Biochemist: The target is a DUF317 domain-containing protein, with this sequence: MTVAPPGPGFSTSVEALRLREWLLGPGQATLVMDQFSADEFHLVVDDRADVHVNSKDGSFYLGWFPSGRPGTDGEGWKIAVTGTAKVRGYQMSFDTETPADVVAAAVARVLETSRRV

The starting binder is an antibody Fv: VH: EVQLVESGGGLVQPGGSLRLSCAASGFFIRFGSMNWVRQAPGKGLEWVGEIADFVDNSTTHYAESVKGRFTISRDDSKNSLYLQMNSLKTEDTAVYYCARDGPPYDYVPGYNLGFDPWGQGTTVTVSS VL: DIVMTQTPLSLSVTPGQPASISCKSSQSLLYSDGINYLNWVLQKPGQSPQRLIYEVSKRASGVPDRFSGSGSGTDFTLKISRVEAEDVGVYYCMQSLKPATFGQGTKLEIK

A model of the two together, with the target as the first chain:
């Protein structure tokens, strides 16, 4: 039971993979949803069970589409921030496979920018 | 009462221009994908184009028959949809309807779920 | 473009009798979410179009239960179990999976 030794300065592919482990899998959407208080946001669940969150002033939107947003190829999350007359807003989306922890970090950062204005 | 009302139709010569408006009441167009549909005299319904809501960057798509000549825009603050028609042809003669695509709720952005409501229509006649 | 083909193009029905309209699409309307994006639109004489049925079989608000839709993929049917005088008009199928396209319309008349 012998294994060919690796060349000089070369790690085995198994060790290289074990040095970097990425967070995978969709995780728990509550990490995202718990950031939205009813005092500041409207939450609506539609007939498809997709979830839509809007700030009460209309300047922020988050959609959660567990089975993918209709008409798209697997869009699981959508964030949109409304611009002004002089500065364009922005949007971002994440696939259904994107970990909710990653989406939650993006949402937390976006929400933080509104409070520092 | 949920309502869409088109205006701006009229008689225009070939090569001319016309701007249609569609005003909404009883709901916010901000959350809807908005559409223009036309119906030539004695003919069926023909989709003209769409403008997405703010979640999809208000991107537009047009039927090949009007691409390059027609421009759709929206002003969510005025709750209004517009169709700018340039280089008009006699085959553009029709009743023009606006329609919302999306769920019947405010705060739920539109997507391809069929059209409700429809406006009453405004007539465009392109004739020498 | 998804082509929608309706049959028949004209239908004359005795009141109280059933009616059936077929709609075929050139591509499947079934999306990965398990939903077929097929709609029925009614245009009554002198009126603007109105949504009748969406997602194949779901009736719009106020539509009587004598209207029913069925089908999947590329083949769809609208049925009226007992036609009434108020049902006259032109019926269109419409797909909403991609930029909308309509069937040619089926004119329903009372004998």

Where do they meet?

Structural biologist: Every structure and binding outcome here is computed rather than measured. Numbering runs sequentially along each chain, not by an antibody scheme, and binder residues are marked VH or VL.

The VH loops cover target strands bearing Val44, His52, Asn54, Tyr61 and Ala80, and reach the target's basic Arg69 and Lys78. CDR-L1 lies against a target loop containing Pro70, Gly71 and Thr72. Each mutant is compared with the parent, meaning the best design so far.

Biochemist: Is the VL Ile35→Asp mutant a poorer binder than the parent?

Structural biologist: Yes, it is predicted to be poorer. This CDR-L1 isoleucine only grazes target Arg48. An aspartate might seem a natural partner for arginine, but the mutant cannot be placed reliably, so nothing supports a salt bridge.

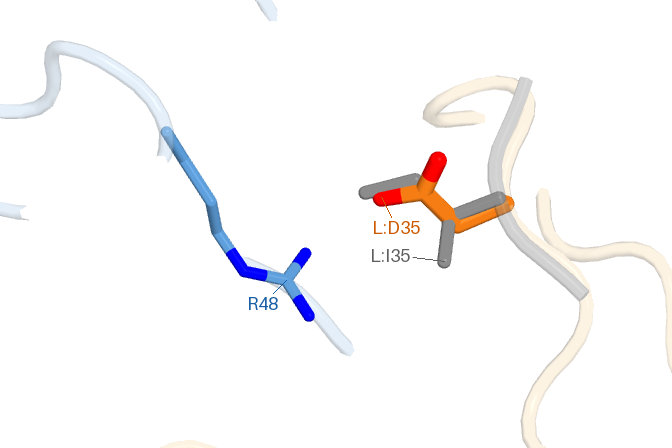
VL Ile35→Asp overlaid on the parent's pose near target Arg48, with the old side chain gray, the new one orange and the target blue. Dashes in these pictures mark polar contacts in a single prediction; some don't hold up in repeat predictions, and the text doesn't count them.

Biochemist: Does VL Tyr37→Gly make a better binder?

Structural biologist: No, a worse one in the prediction. The CDR-L1 tyrosine rests against target Pro70, and aromatic rings pair well with proline. Glycine removes that surface, which may explain the loss, although the mutant's pose is uncertain.

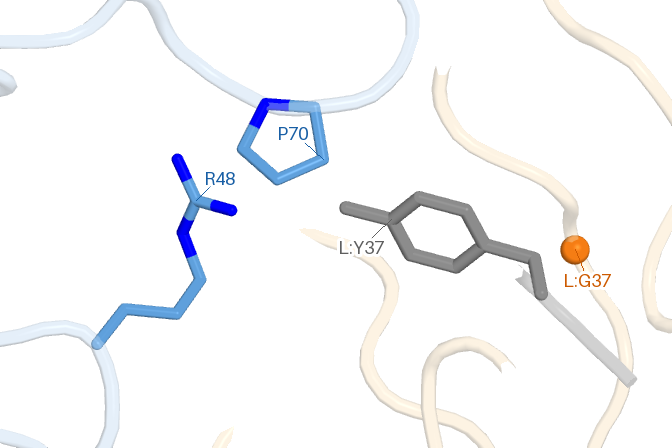
VL Tyr37→Gly with target Arg48 and Pro70.

Biochemist: Does VH Asp56→His bring about stronger binding?

Structural biologist: No, predicted binding weakens. The aspartate in CDR-H2 forms salt bridges with target Arg69 and Lys78. No dependable pose emerges with histidine, but a mostly neutral ring probably cannot replace a negative charge between basic side chains.

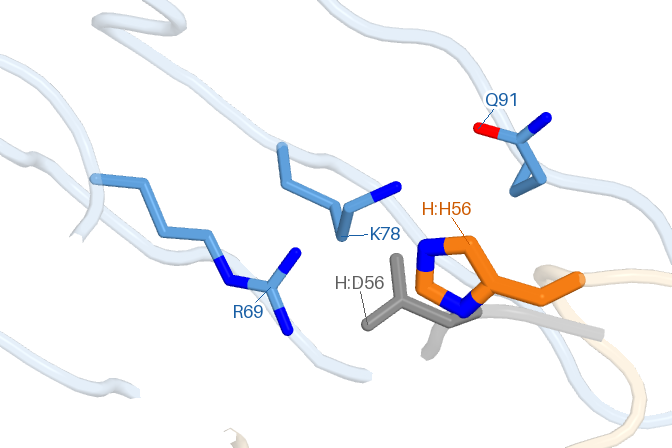
VH Asp56→His with target Arg69, Lys78 and Gln91.

Biochemist: Is VH Ala52→Arg harmful or helpful?

Structural biologist: Very helpful, according to the prediction, and this mutant becomes the parent. Neither residue at this CDR-H2 position makes a steady target contact. Elsewhere, VL Tyr31 gains packing against target Gly68 and Arg69 and a hydrogen bond to the Arg69 backbone, while VH Tyr105 loses its hydrogen bond to target Asp47. The benefit seems indirect, and the contacts do not show how arginine produces it.

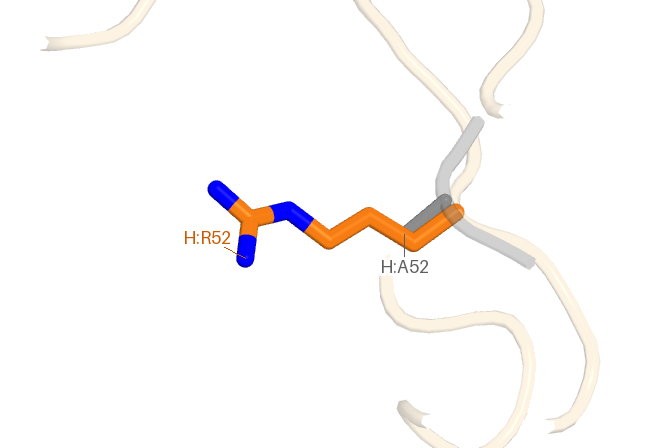
VH Ala52→Arg, with no target residue close enough to draw.

Biochemist: What does VL Ser32→Asp do to affinity for the target?

Structural biologist: It sharply reduces the predicted affinity. The CDR-L1 serine hydrogen-bonds to the backbone of target Ser67, whereas aspartate finds no lasting contact. Neighbouring VL Tyr31 also loses its new hold on target Gly68 and Arg69, though VH Tyr105 regains its bond to target Asp47. Perhaps the position needs a hydrogen-bond donor, which a carboxylate lacks.

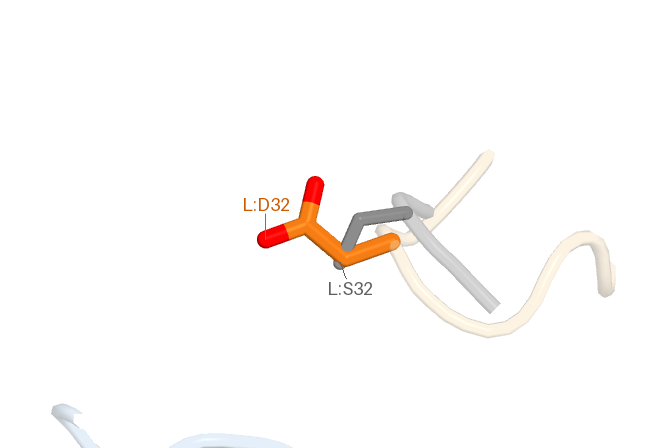
VL Ser32→Asp, with the parent overlaid on the mutant's pose and no target residue near enough to draw.

Biochemist: Is the VL Tyr37→Asp mutant a poorer binder than the parent?

Structural biologist: Yes, far poorer as modelled, and it has no trustworthy pose. Like glycine, aspartate offers no ring to lay against target Pro70, and its charge may be a further burden there.

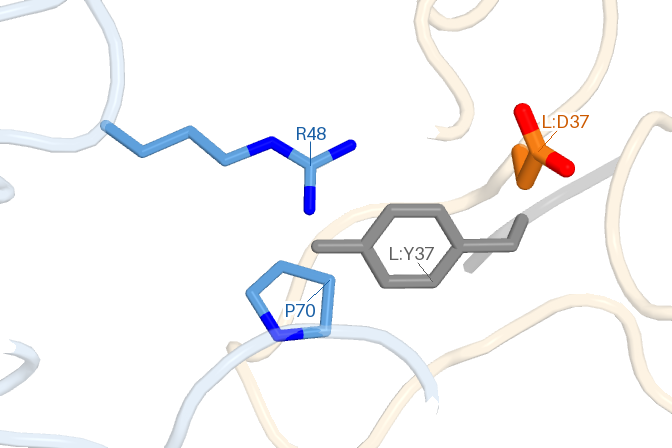
VL Tyr37→Asp with target Arg48 and Pro70.

Biochemist: Does VH Tyr111→Trp improve the binder?

Structural biologist: No, it is predicted to be much worse. In this parent, the CDR-H3 tyrosine hydrogen-bonds to target Arg48 and Asp50 and nestles against Arg48, Phe65 and Pro70. Tryptophan leans on target Asp46 and Arg48 without those bonds. Again VL Tyr31 releases target Gly68 and Arg69, and VH Tyr105 recovers target Asp47. The larger ring, lacking a hydroxyl, probably fits this partly polar niche badly.

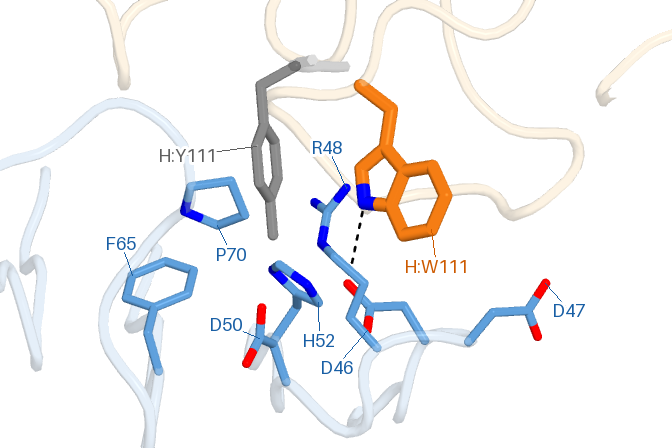
VH Tyr111→Trp among target residues including Asp46, Arg48, Asp50, Phe65 and Pro70.

Biochemist: Does VH Phe28→Lys give stronger binding than the parent's?

Structural biologist: Yes, stronger binding is predicted, so the parent now carries VH Lys28 along with VH Arg52. Neither phenylalanine nor lysine steadily touches the target from this CDR-H1 position. Lysine generally suits solvent better, but the contacts leave the gain unexplained.

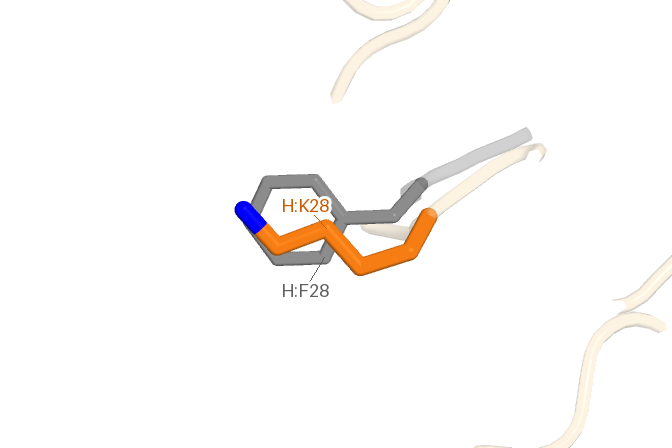
VH Phe28→Lys, with no target residue within drawing range.

Biochemist: Is VH Val55→Glu harmful or helpful?

Structural biologist: Very harmful, by the prediction. This CDR-H2 valine sits against target Tyr61 and Lys78. Glutamate could in principle pair with the lysine, but no convincing pose results. The spot probably favors a compact nonpolar group, especially as VH Asp56 already supplies a negative charge next door.

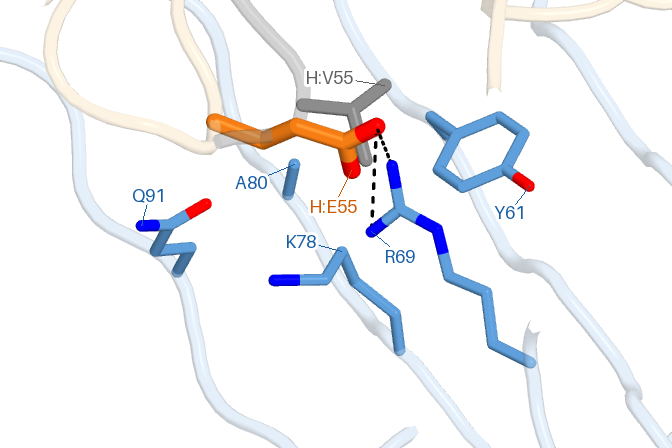
VH Val55→Glu with target Tyr61, Arg69, Lys78, Ala80 and Gln91.

Biochemist: What does VL Ser32→Glu do to affinity?

Structural biologist: It lowers the computed affinity. Glutamate merely brushes target Ser67, where serine bonds to the backbone. VL Leu97 and VL Lys98 also lose their contacts with target Gly71, and VH Tyr111 its backbone hydrogen bond to target Arg48. As with aspartate, a missing donor could be responsible.

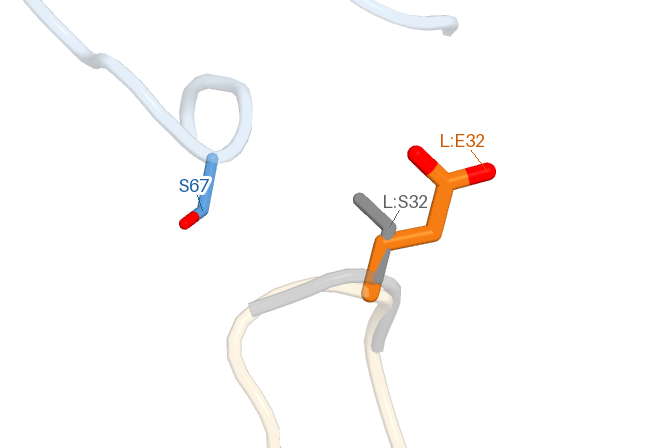
VL Ser32→Glu beside target Ser67.

Biochemist: Is the VL Ser32→Arg mutant a poorer binder than the parent?

Structural biologist: No, it is predicted to be about equivalent, and the parent keeps serine. Arginine, which can donate hydrogen bonds, preserves the bond to the target's Ser67 backbone. It adds packing against target Ser67 and Gly74 and a hydrogen bond to Thr96, while VL Leu97 slips off target Gly71. Extra contacts need not bring a net gain.

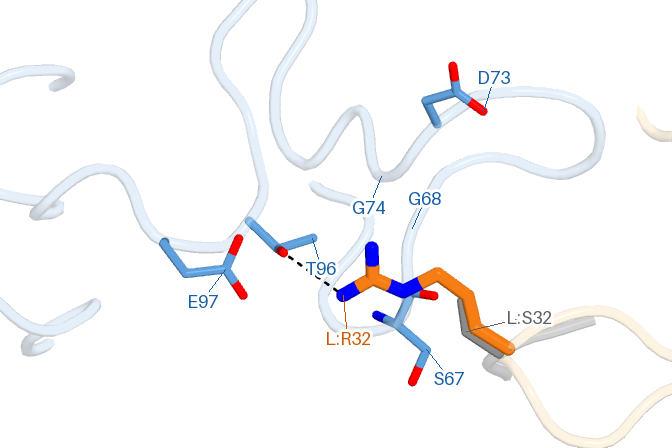
VL Ser32→Arg with nearby target residues including Ser67, Gly74 and Thr96.

Biochemist: Does VH Arg30→Asn make a better binder?

Structural biologist: No, a far worse one as modelled. The CDR-H1 arginine hydrogen-bonds to the backbone of target Gly58, while asparagine, presumably too short, holds no steady contact. VH Val55 picks up target Ala80, but VH Tyr111 loses its backbone bond to target Arg48, and VL Tyr31 its packing against target Gly68 and Arg69.

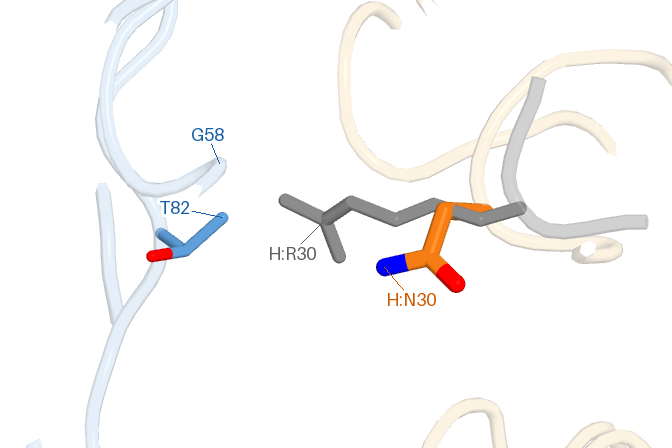
VH Arg30→Asn with target Gly58 and Thr82.

Biochemist: Does VH Phe54→Leu strengthen binding?

Structural biologist: No, predicted binding weakens greatly. The CDR-H2 phenylalanine spans target Tyr61, Ala80 and Thr82. Leucine retains only Ala80 of these and adds a backbone hydrogen bond to target Gln91. Other contacts rearrange: VH Val55 gains a backbone bond to target Lys78, for example, while VL Tyr31 loses a bond to target Thr72. This patch seems to need a broad, flat ring more than hydrophobicity alone.

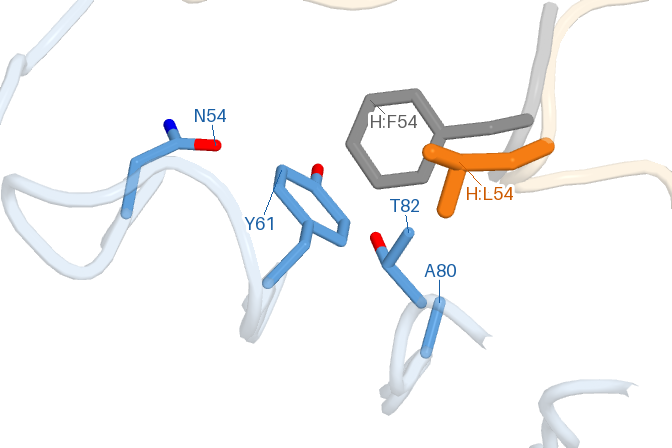
VH Phe54→Leu with target Asn54, Tyr61, Ala80 and Thr82.

Biochemist: Is VL Tyr37→Asp harmful or helpful now that the parent has VH Lys28?

Structural biologist: Still very harmful, the prediction says. This time there is a pose to inspect, and aspartate makes no stable target contact in place of tyrosine's packing on Pro70. VH Asn112 also leaves target Pro70 and VL Tyr31 leaves target Gly68, although VH Tyr105 gains target Asp46. The ring plausibly helps seat this whole target loop.

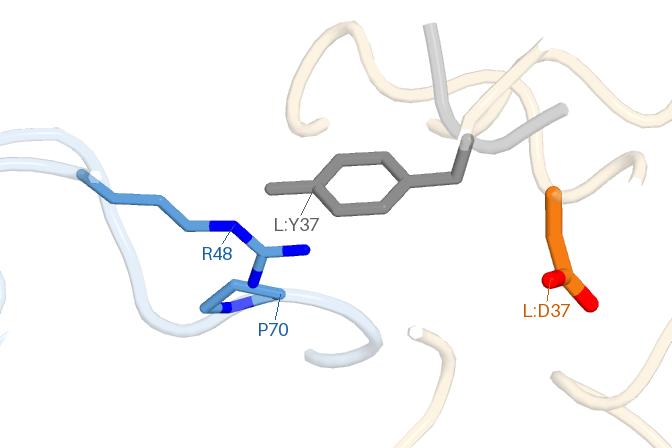
VL Tyr37→Asp beside target Arg48 and Pro70.

Biochemist: What does VH Val55→Tyr do to affinity?

Structural biologist: It cuts the expected affinity steeply. Tyrosine keeps valine's contact with target Tyr61, trades Lys78 for Ala80 and hydrogen-bonds to Asn54. However, VH Phe54 loses target Tyr61 and Ala80, and VH Phe31 loses target Asn54. The bulky ring appears to displace its neighbours, outweighing new bonds from VH Tyr111 to target Asp46 and Asp50. Together with glutamate, this argues for something small and nonpolar.

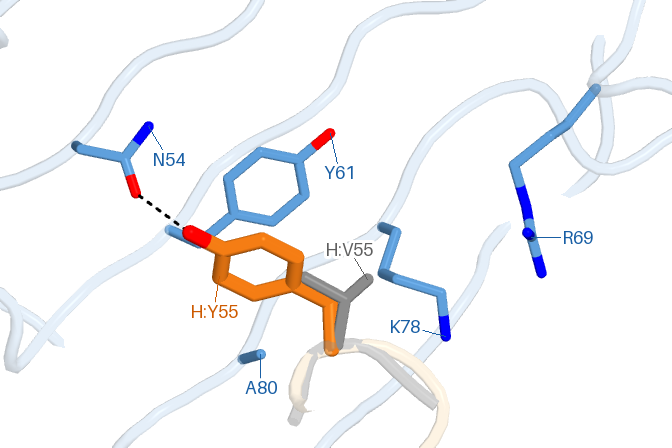
VH Val55→Tyr with target Asn54, Tyr61, Arg69, Lys78 and Ala80.

Biochemist: Is the VL Ser32→Thr mutant a poorer binder than the parent?

Structural biologist: No, predicted binding is about the same, so serine stays. Threonine also carries a hydroxyl and keeps the bond to the target's Ser67 backbone. That bond seems to be what counts here: threonine and arginine retain it and match the parent, while both acids lose it and fall behind.

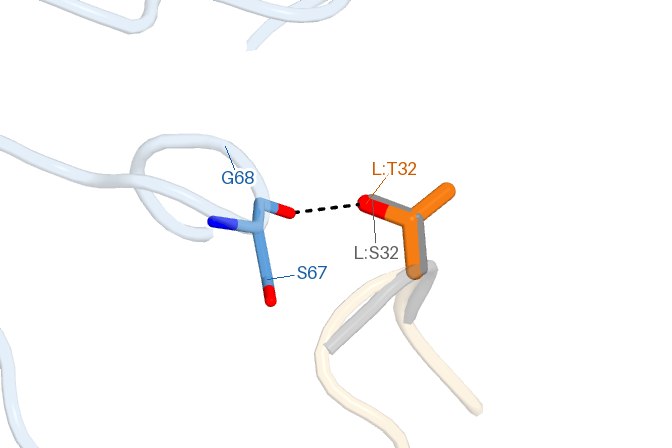
VL Ser32→Thr with target Ser67 and Gly68.

Biochemist: Does VH Val108→Lys make a better binder?

Structural biologist: No, a worse one by the prediction. The CDR-H3 valine fits against target Val44 and His52. Lysine keeps His52 and forms a salt bridge with target Asp46, but gives up Val44, and the pose shifts. VH Arg30 and VH Phe31 gain contacts, while VH Tyr107 loses its packing on target His42 and Asn54, and VH Pro109 on target His52. The charge pair apparently cannot repay the disturbed packing.

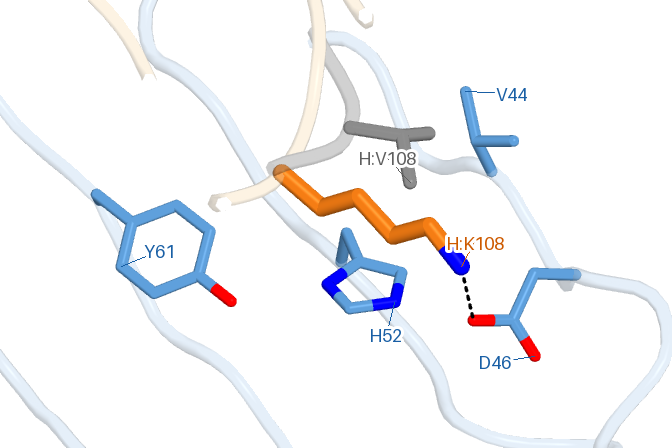
VH Val108→Lys with target Val44, Asp46, His52 and Tyr61.

Biochemist: Which design comes out best overall?

Structural biologist: The one combining VH Ala52→Arg and VH Phe28→Lys. It is predicted to bind far better than the start, with a confidently modelled interface. Its sequence is: VH: EVQLVESGGGLVQPGGSLRLSCAASGFKIRFGSMNWVRQAPGKGLEWVGEIRDFVDNSTTHYAESVKGRFTISRDDSKNSLYLQMNSLKTEDTAVYYCARDGPPYDYVPGYNLGFDPWGQGTTVTVSS VL: DIVMTQTPLSLSVTPGQPASISCKSSQSLLYSDGINYLNWVLQKPGQSPQRLIYEVSKRASGVPDRFSGSGSGTDFTLKISRVEAEDVGVYYCMQSLKPATFGQGTKLEIK

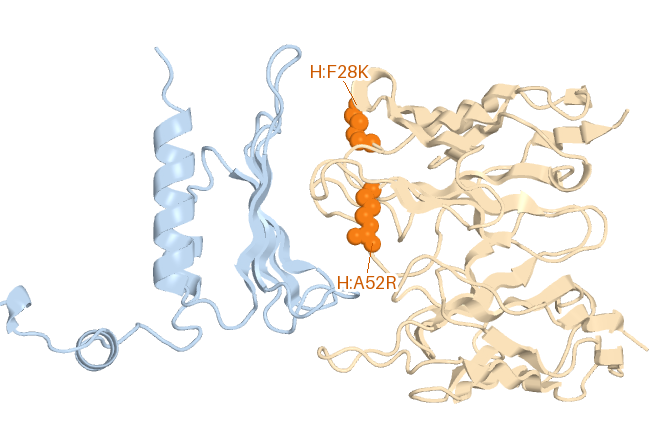
The whole final complex, with the target pale blue, the binder pale orange, and VH Lys28 and VH Arg52 as orange spheres.

Biochemist: So what does this target want from a binder?

Structural biologist: On the target's strands, the predictions favor closely fitted packing: aromatic VH Phe54 over Tyr61, Ala80 and Thr82, compact VH Val55 against Tyr61 and Lys78, and VH Val108 against Val44 and His52. VH Phe31, Tyr107 and Pro109 also sit there, though no swap tests them.

Around the target's loops, they favor an acid at VH 56 between Arg69 and the strand residue Lys78, a long donor at VH 30 for Gly58, and tyrosine at VH 111 beside Arg48. They also favor a ring at VL 37 on target Pro70 and a donor at VL 32 for the target's Ser67 backbone, with untested VL Tyr31 lying along the same loop. Away from direct contact, they prefer VH Arg52 and VH Lys28, for reasons that remain unclear.

They disfavor acids at VL 32, 35 and 37, loss of the VH 56 charge, removal of the rings at VH 54 or VL 37, and larger or charged replacements for the two valines, even when those offer a new hydrogen bond or salt bridge.